Which changes help a nanobody bind a plasmid stabilization protein from Saprospirales?

The target, a plasmid stabilization system protein from Saprospirales (possibly one domain of it): MAGKKVEWTANALAMVSDIYDYLEDQAGDDVASDYIDTLLEYGNSLDEKSEHFSFCRHPKLQEKGYRCAQFRKTYVVIYKENALKVSILAVIHVKRSPEIFGDI

The starting binder, a nanobody of 119 residues: QVQLVESGGGLVQAGGSLRLSCAASGYLDDVILLGWYRQAPGKERELVAGIDVDGGTTYYADSVKGRFTISRDNAKNTVYLQMNSLKPEDTAVYYCAALALEVPPILYWGQGTQVTVSS

Co-folded model of the target and the binder:
């Protein structure tokens, strides 16, 4: 089966950029780049894995048909998908307040 | 909360070796990097060496590559810094640190241990 096209929204990329900026400030470019490359590779792997993860459990995300893929212990990659593509909508810390889920 | 307990500093002659230890405890789920920073008098604190807790990738400042080795005992959450071929320029307070991607992100520090390298 051919993989789906994976697209990152501007919102999702801004969230990734914020993570990079913190890591770079505290531990330098090599640390930040390696972490972010791993996160981006995880999200991009949804080209073949998009149907492997459950729909998000939070009602506001579930009603929009969004799926949630957990990256390590720290972040959830929130996305939607169809037969042709995957759209990555947000990268949210697993302990972030659920109130923000309605804005995604 | 992350607690960091350091040991192993001291006075050593140039060319000598020291081994620093740091035991990390507490809530470690958000920690992504364990490592060592140092600060010499009148200088800014700098990352000396770090180890990624998930993948084990190691990072070194250019000034210590080939002389210092960071390692981790995963079962004990203990990090070691083997410092060989020490130079007077390595004289500093060495801090164990844990970089946590909490909300908001936090860098935890140990108390620091003095390393003094005499000529």
């Amino acid at each position: 089966m051919a993989g789906k096209k994976v697209e990152w929204t501007a919102n999702a990329l801004a969230m990734v950029s914020d993570i990079y900026d913190y890591l770079e400030d505290q531990a330098g470019d090599d640390v930040a780049s390696d972490y972010i490359d791993t996160l981006l590779e995880y999200g991009n792997s949804l080209d073949e894995k998009s149907e492997h993860f459950s729909f998000c459990r939070h009602p506001k995300l579930q009603e929009k048909g969004y799926r949630c893929a957990q990256f390590r212990k720290t972040y959830v990659v929130i996305y939607k998908e169809n037969a042709l593509k995957v759209s990555i909508l947000a990268v949210i810390h697993v302990k972030r307040s659920p109130e923000i889920f309605g804005d995604i | 909360q992350v607690q960091l307990v350091e040991s192993g500093g001291g006075l050593v002659q140039a060319g000598g070796s020291l081994r620093l230890s740091c035991a990390a405890s507490g809530y470690l789920d958000d920690v992504i990097l364990l490592g060592w920073y140092r600060q010499a008098p009148g200088k800014e604190r700098e990352l000396v060496a770090g180890i990624d807790v998930d993948g084990g990738t190691t990072y070194y400042a250019d000034s210590v590559k080939g002389r210092f080795t960071i390692s981790r005992d995963n079962a004990k959450n203990t990090v070691y810094l083997q410092m060989n071929s020490l130079k007077p320029e390595d004289t500093a307070v060495y801090y164990c640190a844990a970089l946590a991607l909490e909300v908001p992100p936090i860098l935890y520090w140990g108390q620091g241990t003095q390393v003094t390298v005499s000529s």

Where does the nanobody sit? The modelled site is built mostly from target helices, which supply Ile19, Tyr22, Leu23, Gln26, Ala27, Asp30, Val31, Asp34 and Tyr35. Strands add Thr74, Tyr75 and His93, and loops add the positively charged Arg72, Lys73, Lys95 and Arg96. So the surface offers a greasy patch, a pair of acidic residues and a basic rim.

How does the starting nanobody meet it? In CDR1, Tyr27 hydrogen-bonds to Lys95, Asp29 forms a salt bridge with Lys73, Ile32 packs against Leu23 and Tyr35, and Leu33 against Val31. In CDR2, Asp54 pairs with Arg72, while Tyr59 covers Asp30, Val31 and Asp34 and hydrogen-bonds to Asp34. In CDR3, Leu99 and Leu101 fill the greasy patch. From the framework, Tyr37 bonds to the backbone of Gln26 and Leu47 touches Ala27.

How is binding judged here? Structures and outcomes alike come from computation; nothing has been measured in the laboratory. Binder residues are numbered straight along the chain shown, not by an antibody scheme. Each variant is compared with the baseline, the best design so far, which at first is the starting nanobody.

1. What does Y59T/L101G do to binding? It is predicted to weaken it greatly, and the baseline stays as it was. In the baseline, the binder's Tyr59 in CDR2 lies over Asp30, Val31 and Asp34 of the target, and Leu101 in CDR3 packs among Tyr22, Leu23, Tyr35 and Tyr75 while its backbone bonds to His93. With both changed, the model finds no placement it trusts, so no new contacts can be read. A likely reason is lost bulk: threonine is much smaller than tyrosine, and glycine has no side chain to fill the greasy patch.

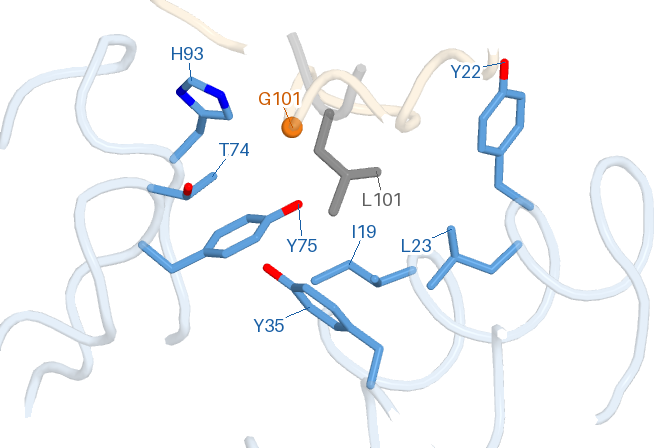
Close-up of L101G, with the old side chain in gray, the new one in orange and target residues, including Tyr22, Leu23, Tyr35 and His93, in blue. The close-ups each come from a single predicted structure, whose polar contacts are dashed; some don't hold up in repeat predictions, and the text doesn't count them.

2. If I introduce Y27L/I32H, does binding go down? Yes, the model expects a large drop, and neither change is kept. Both positions are in CDR1. Tyr27 bonds to the target's Lys95, and Ile32 packs against Leu23 and Tyr35. Leucine cannot make a side-chain hydrogen bond, and histidine is more polar than isoleucine, but the variant has no reliable modelled pose. The contacts therefore don't show which change matters, or whether both do.

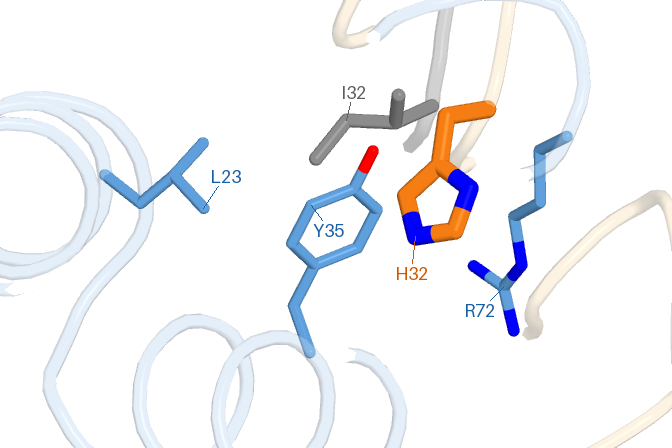
Close-up of I32H, with Leu23, Tyr35 and Arg72 of the target.

3. In which direction does Y27R/L33P/L101Y push binding? Steeply downward, by prediction, so the baseline is unchanged. Tyr27 and Leu33 are CDR1 residues that meet Lys95 and Val31 of the target, while Leu101 is the CDR3 residue in the greasy patch. The variant's pose is too uncertain to say what replaces those contacts. One plausible contributor is tyrosine at 101, which is larger than leucine and carries a polar hydroxyl into mostly nonpolar surroundings. With three changes made together, the blame can't be assigned.

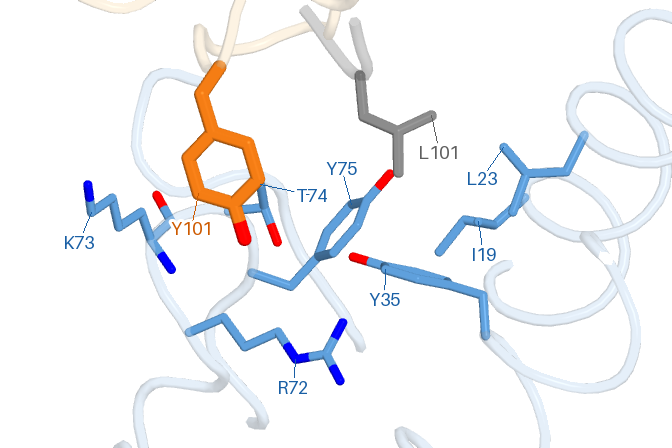
Close-up of L101Y, the variant laid onto the earlier design's pose, near Leu23, Tyr35, Thr74 and Tyr75 of the target.

4. Is the L99M/L101W variant an improvement over the baseline for binding the target? No, it is predicted to be a large step backward, and it is set aside. The two leucines sit close together in CDR3: Leu99 packs on Tyr22, Leu23 and Gln26 of the target, and Leu101 on Tyr22, Leu23, Tyr35 and Tyr75. The model no longer places the binder with confidence. Tryptophan is far bulkier than leucine, so it may not fit the space that Leu101 occupies, although the methionine at 99 could also play a part.

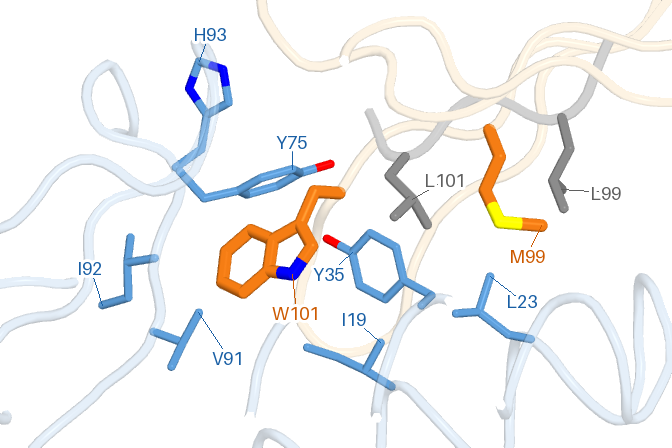
Close-up of L101W and L99M, with target residues including Leu23, Tyr35, Tyr75 and His93.

5. What does D29S/L33A/L101R do to binding? It weakens it severely, according to the model, and the baseline holds. Asp29 in CDR1 pairs with Lys73 of the target, its neighbor Leu33 rests on Val31, and Leu101 in CDR3 fills the greasy patch. None of the replacements can be given trustworthy contacts. The probable trouble is arginine at 101, a long, charged side chain where leucine had nonpolar and aromatic company. Serine also gives up the negative charge facing Lys73, and alanine is smaller than leucine, so the other two changes aren't cleared.

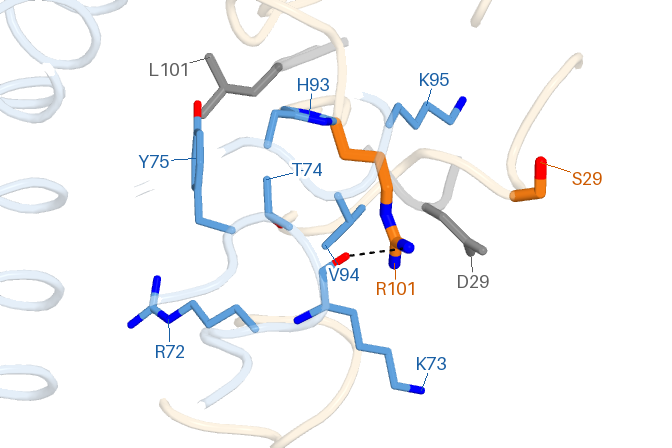
Close-up of L101R and D29S, with target residues including Lys73, Tyr75, His93 and Lys95.

6. If I introduce D54E/E102G, does binding go down? No, it is predicted to go up, by a large margin, so both changes are carried into the new baseline. Asp54 in CDR2 packs on the target's Arg72 and forms a salt bridge with it; Glu54 keeps the packing but not the salt bridge. In CDR3, residue 102 makes only slight contact with His93, as glutamate or as glycine. The contacts don't explain so large a gain, and the pair was not tested apart.

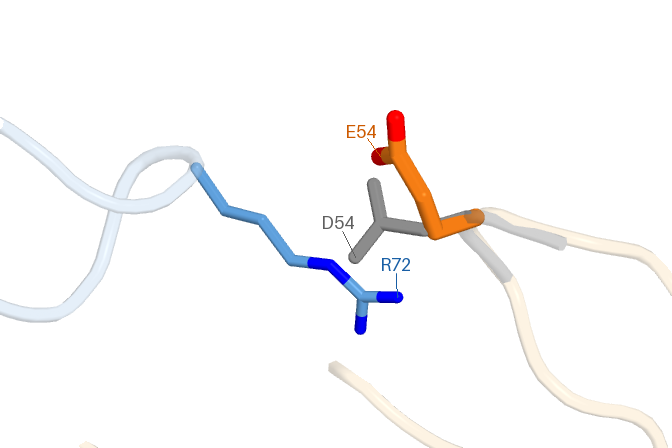
Close-up of D54E beside Arg72 of the target.

7. In which direction does T57R/L99I/L107T push binding? Upward, the model predicts, by a clear step, and all three changes join the baseline. In CDR2, Thr57 has little to do with the target, whereas Arg57 packs on Asp34 and pairs with its opposite charge. In CDR3, Ile99 keeps Gln26 but lets go of Tyr22 and Leu23, while Thr107 gains hydrogen bonds to Tyr22 and Gln26 where leucine made only slight contact. Elsewhere, Asp30 gains a bond to His93 and Val103 packs on Arg96, but Asp29 loses its salt bridge with Lys73. The new polar and charged contacts probably account for the gain, though no single change can claim it.

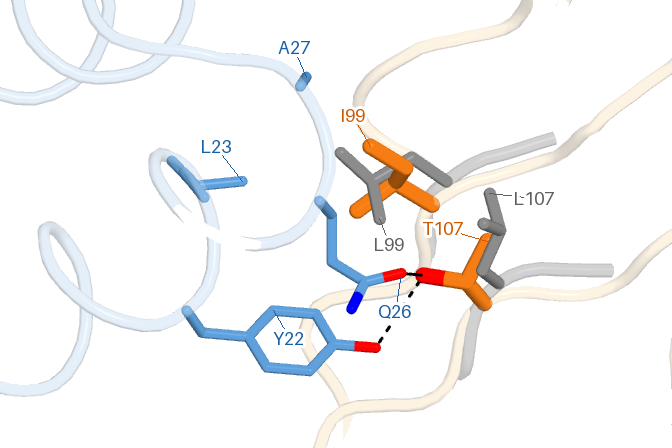
Close-up of L99I and L107T, with Tyr22, Leu23, Gln26 and Ala27 of the target.

8. Is the D29L/E54A/G102I variant an improvement over the baseline? No, it is predicted to be worse, and it isn't adopted. Leu29 in CDR1 has no steady partner on the target, where aspartate lightly touched Lys73. Ala54 in CDR2 still packs on Arg72, and residue 102 in CDR3 still only grazes His93. Ile32 also loses Leu23, and Ile99 loses Gln26. A reasonable inference is that removing two negative charges beside Lys73 and Arg72 suits this basic rim poorly, but isoleucine at 102 may contribute.

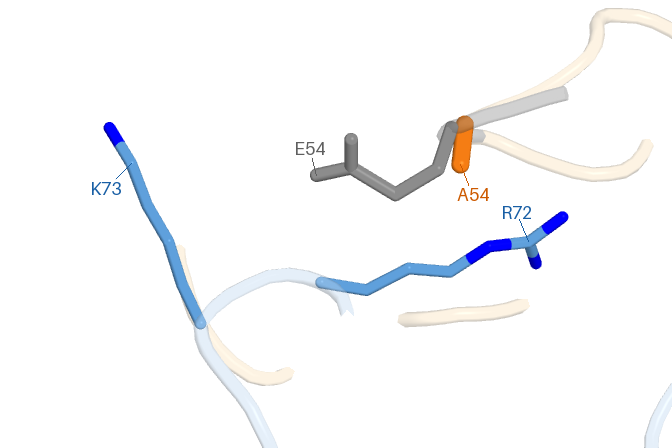
Close-up of E54A, with Arg72 and Lys73 of the target.

9. What does Y27K/Y59V/L101Y do to binding? It is expected to weaken it greatly, and the baseline stands. The three positions span all three loops: Tyr27 bonds to Lys95 of the target, Tyr59 covers Asp30, Val31 and Asp34, and Leu101 fills the greasy patch. The modelled pose is unreliable, so the new contacts are unknown. Valine at 59 is smaller than tyrosine and can't offer its hydrogen bond to Asp34, which may be part of the loss. The lysine at 27 and tyrosine at 101 can't be ruled out.

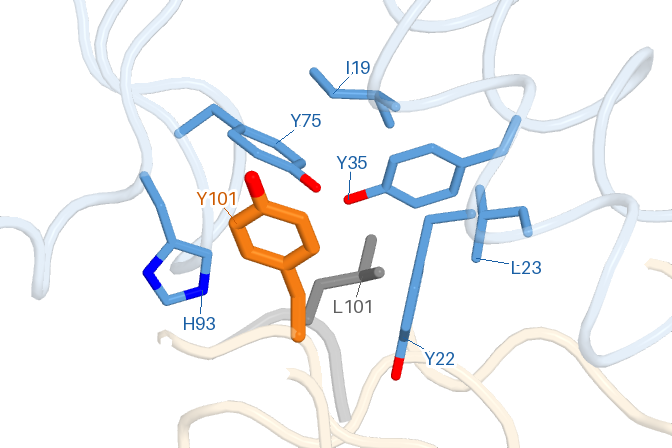
Close-up of L101Y, with target residues including Tyr22, Leu23, Tyr35, Tyr75 and His93.

10. If I introduce E54Q/L101M, does binding go down? No, it is predicted to hold about steady, and the baseline is kept. Gln54 in CDR2 packs on the target's Arg72 much as glutamate did. Met101 in CDR3 keeps Tyr22 and Leu23 and its backbone bond to His93, trading Tyr35 and Tyr75 for Ile19. Methionine is nonpolar and close to leucine in size, which probably lets it serve in the same patch.

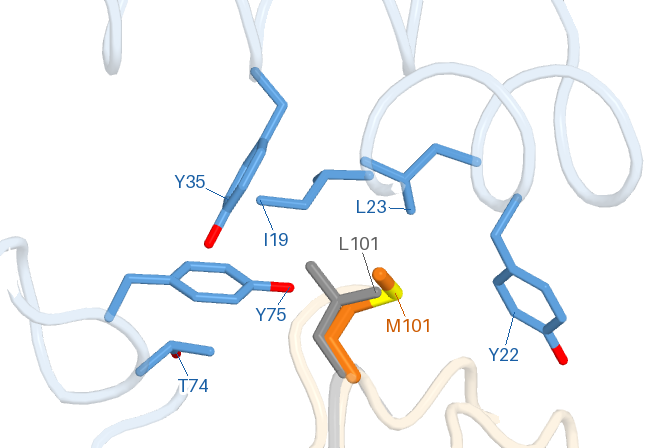
Close-up of L101M, with target residues including Ile19, Tyr22, Leu23, Tyr35 and Tyr75.

11. In which direction does Y27Q/P105L push binding? Nowhere much, by the model's estimate, so the baseline remains. Gln27 in CDR1 loses tyrosine's hydrogen bond to Lys95 and finds no steady partner on the target. Leu105 in CDR3 packs on Tyr22 just as proline did. Another nonpolar side chain seems enough at 105, and the bond from residue 27 looks dispensable here, unless a small cost at one position is hidden by a small gain at the other.

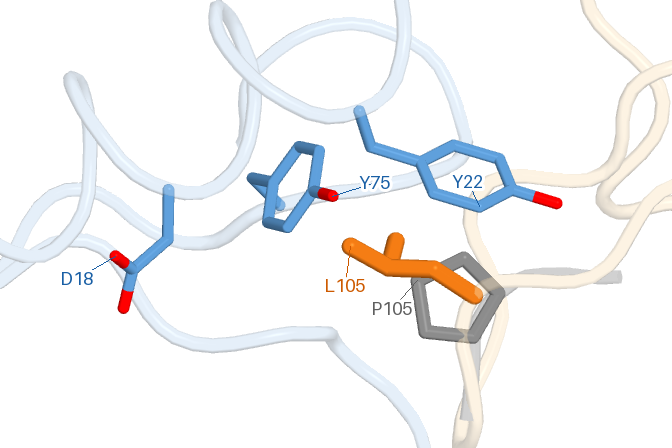
Close-up of P105L, with Asp18, Tyr22 and Tyr75 of the target.

12. Is the E54D/G55D variant an improvement over the baseline? Yes, a clear one by prediction, and both changes are carried forward. They are neighbors in CDR2, facing the target's Arg72. Asp54, the residue the starting design had, packs on Arg72 and restores the salt bridge that Glu54 lacked. Asp55 adds another, where glycine made only slight contact. Asp29 also regains its salt bridge with Lys73. More negative charge against a basic rim is the likely reason, shared between the two changes.

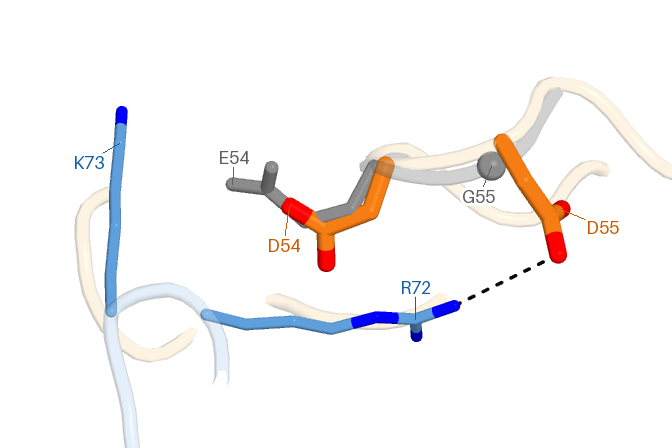
Close-up of E54D and G55D, with Arg72 and Lys73 of the target.

13. What does D29S/I32K/L33F do to binding? Nothing notable is predicted; it stays level, and the baseline is retained. All three changes are in CDR1. Ser29 gives up Lys73 of the target and only grazes Lys95. Lys32 leaves Leu23 and Tyr35 for Thr74, where it packs and hydrogen-bonds. Phe33 keeps Val31 and adds Ala27. Nearby, Asp30 swaps its bond to His93 for a salt bridge with Lys95, and Ile99 gains Tyr22 as Leu101 loses it. Gains and losses probably offset each other, so this CDR1 edge appears adaptable.

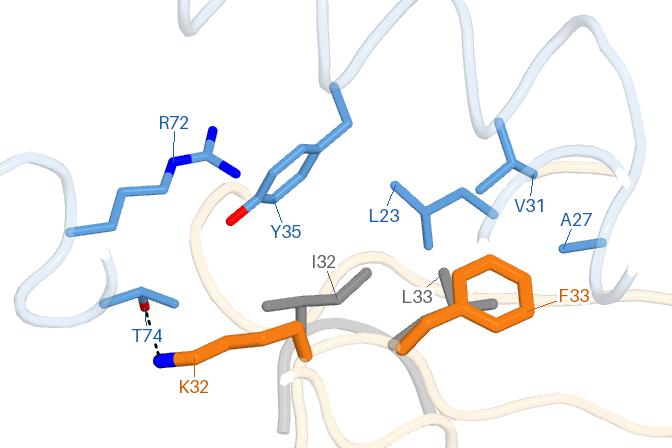
Close-up of I32K and L33F, with target residues including Leu23, Val31, Tyr35 and Thr74.

14. If I introduce Y59R/L101V, does binding go down? Yes, a large drop is predicted, and neither change is kept. Arg59 in CDR2 forms a salt bridge with the target's Asp34 and packs on Val31, but leaves Asp30. Val101 in CDR3 keeps Tyr22, Tyr75 and the backbone bond to His93, yet loses Leu23 and Tyr35. Ile99 and Ala100 pick up contacts, while Asp52 and Asp55 lose their salt bridges with Arg72. Opposite charge at Asp34 evidently doesn't make up for the rest; valine's smaller size may leave the patch less well filled.

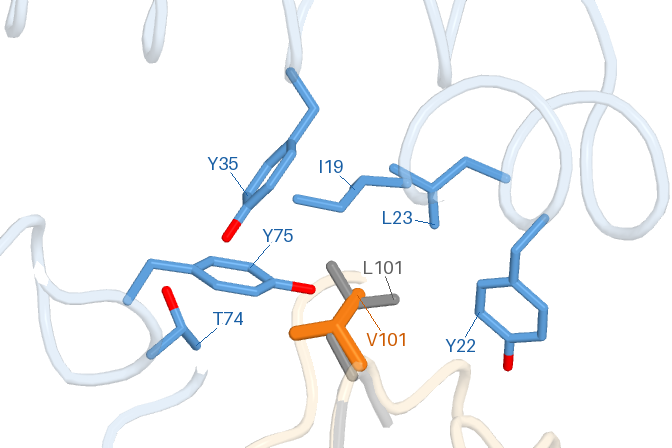
Close-up of L101V, with target residues including Tyr22, Leu23, Tyr35, Thr74 and Tyr75.

15. In which direction does Y59L/L101H push binding? Far downward, in the model's view, leaving the baseline in place. Tyr59 meets Asp30, Val31 and Asp34 of the target from CDR2, and Leu101 meets the greasy patch from CDR3. No dependable pose emerges with both replaced. Leucine can't supply tyrosine's hydrogen bond to Asp34, and histidine is more polar than the leucine it replaces, so either change, or both, could be costly.

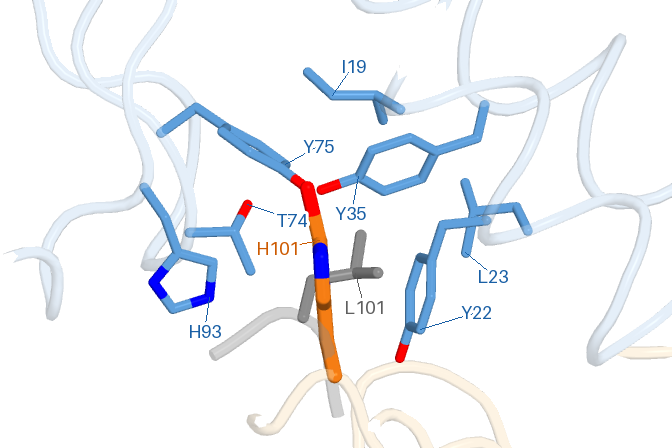
Close-up of L101H, with target residues including Tyr22, Leu23, Tyr35, Tyr75 and His93.

16. Is the Y59E/L101F variant an improvement over the baseline? No, it is predicted to fall far behind, and it is dropped. Glu59 in CDR2 still packs on Asp30 and Val31, but its negative charge lies close to Asp30 and Asp34 of the target. Phe101 in CDR3 keeps every partner leucine had and adds Ile19 and Thr74. Asp29 loses Lys73, and Asp30 of the binder trades His93 for Lys95. Repulsion between like charges at 59 is the likeliest reason, though phenylalanine's extra bulk is not excluded.

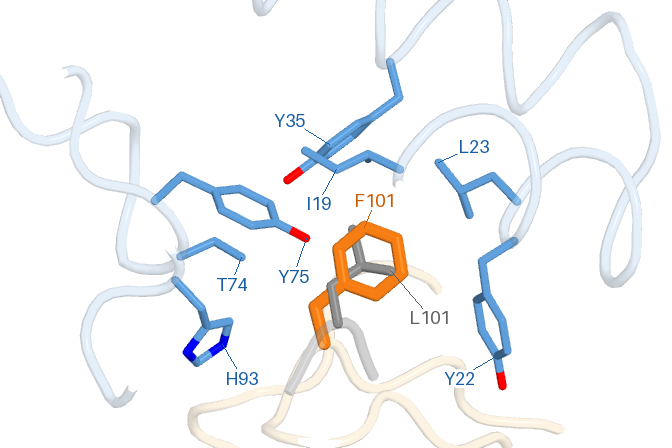
Close-up of L101F, with target residues including Ile19, Leu23, Tyr35, Thr74 and His93.

17. What does L33Y/Y59V do to binding? It weakens it greatly, by prediction, so the baseline carries on unchanged. Tyr33 in CDR1 still packs on the target's Val31. Val59 in CDR2 keeps Asp30 and Val31 but loses Asp34 altogether, both the packing and the hydrogen bond. Asp29 also lets go of Lys73, Ile32 of Leu23, and Ile99 of Gln26. Here Leu101 is untouched, which makes the loss of tyrosine's size and polar group at 59 a more credible cause, though Tyr33 came along with it.

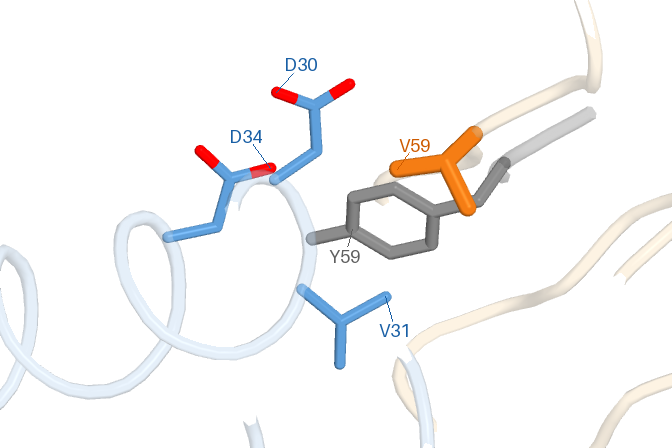
Close-up of Y59V, with Asp30, Val31 and Asp34 of the target.

18. If I introduce I32F/I99L, does binding go down? Yes, the model foresees a large drop, and the baseline stays. Phe32 in CDR1 keeps Leu23 and Tyr35 of the target and adds Val31, but Leu99 in CDR3 barely reaches Gln26 and Ala27. Around them, Leu33 loses Val31, Asp29 loses its packing on Lys73, and Asp30 exchanges His93 for Lys95. Phenylalanine's greater bulk may disturb its neighbors, but the pair can't be separated.

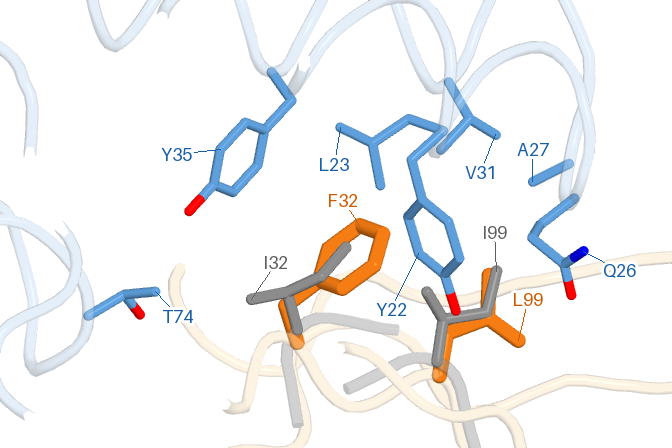
Close-up of I32F and I99L, with target residues including Leu23, Gln26, Ala27, Val31 and Tyr35.

Which design finishes best? It is the baseline set by E54D/G55D, predicted to be far better than the start. It differs from the starting nanobody by G55D, T57R, L99I, E102G and L107T, with Asp54 back in its original form.

The final design: QVQLVESGGGLVQAGGSLRLSCAASGYLDDVILLGWYRQAPGKERELVAGIDVDDGRTYYADSVKGRFTISRDNAKNTVYLQMNSLKPEDTAVYYCAAIALGVPPITYWGQGTQVTVSS

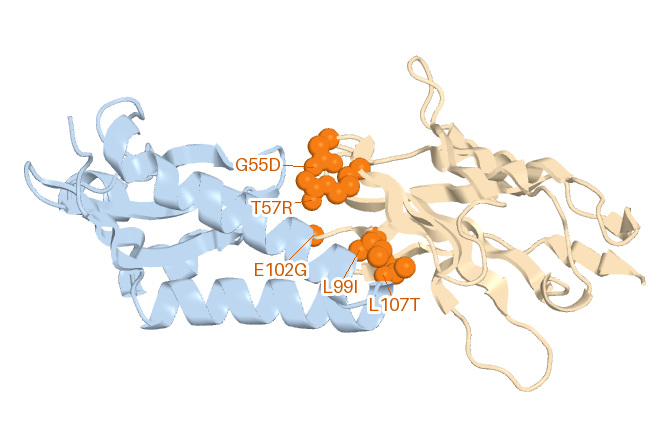
The whole final complex, with the target in pale blue, the binder in pale orange and the side chains that differ from the start as orange spheres.

What does this target want from a binder? The predictions favor a nonpolar side chain of leucine's size at 101, set among Tyr22, Leu23, Tyr35 and Tyr75. Methionine is tolerated there; glycine, valine, histidine, arginine and the large aromatics all appear in variants that fall far behind, though always with other changes.

They also favor keeping Tyr59 over Asp30, Val31 and Asp34. Every variant that replaces it does far worse, even with arginine's opposite charge, but none changes it alone. A negative charge there looks especially unwise.

Which charges help? Aspartates at 54 and 55 suit Arg72, and losing negative charge at both 29 and 54 accompanies a decline. Asp29 alone seems less critical, since serine is tolerated in one combination. Arg57 facing Asp34 and Thr107 bonding to Tyr22 and Gln26 belong to a favorable set, as does isoleucine at 99, whose own share is unclear. Glycine at 102 arrives with a large gain that the contacts leave unexplained.

Where is there room to vary? Position 27 accepts glutamine, 105 accepts leucine, and 32 and 33 accept lysine and phenylalanine together. That freedom has limits, because other changes at 27, 32 and 33 occur in variants that fare much worse. The safest course the predictions suggest is to hold Leu101 and Tyr59, match the basic rim with acidic side chains, and test paired changes separately.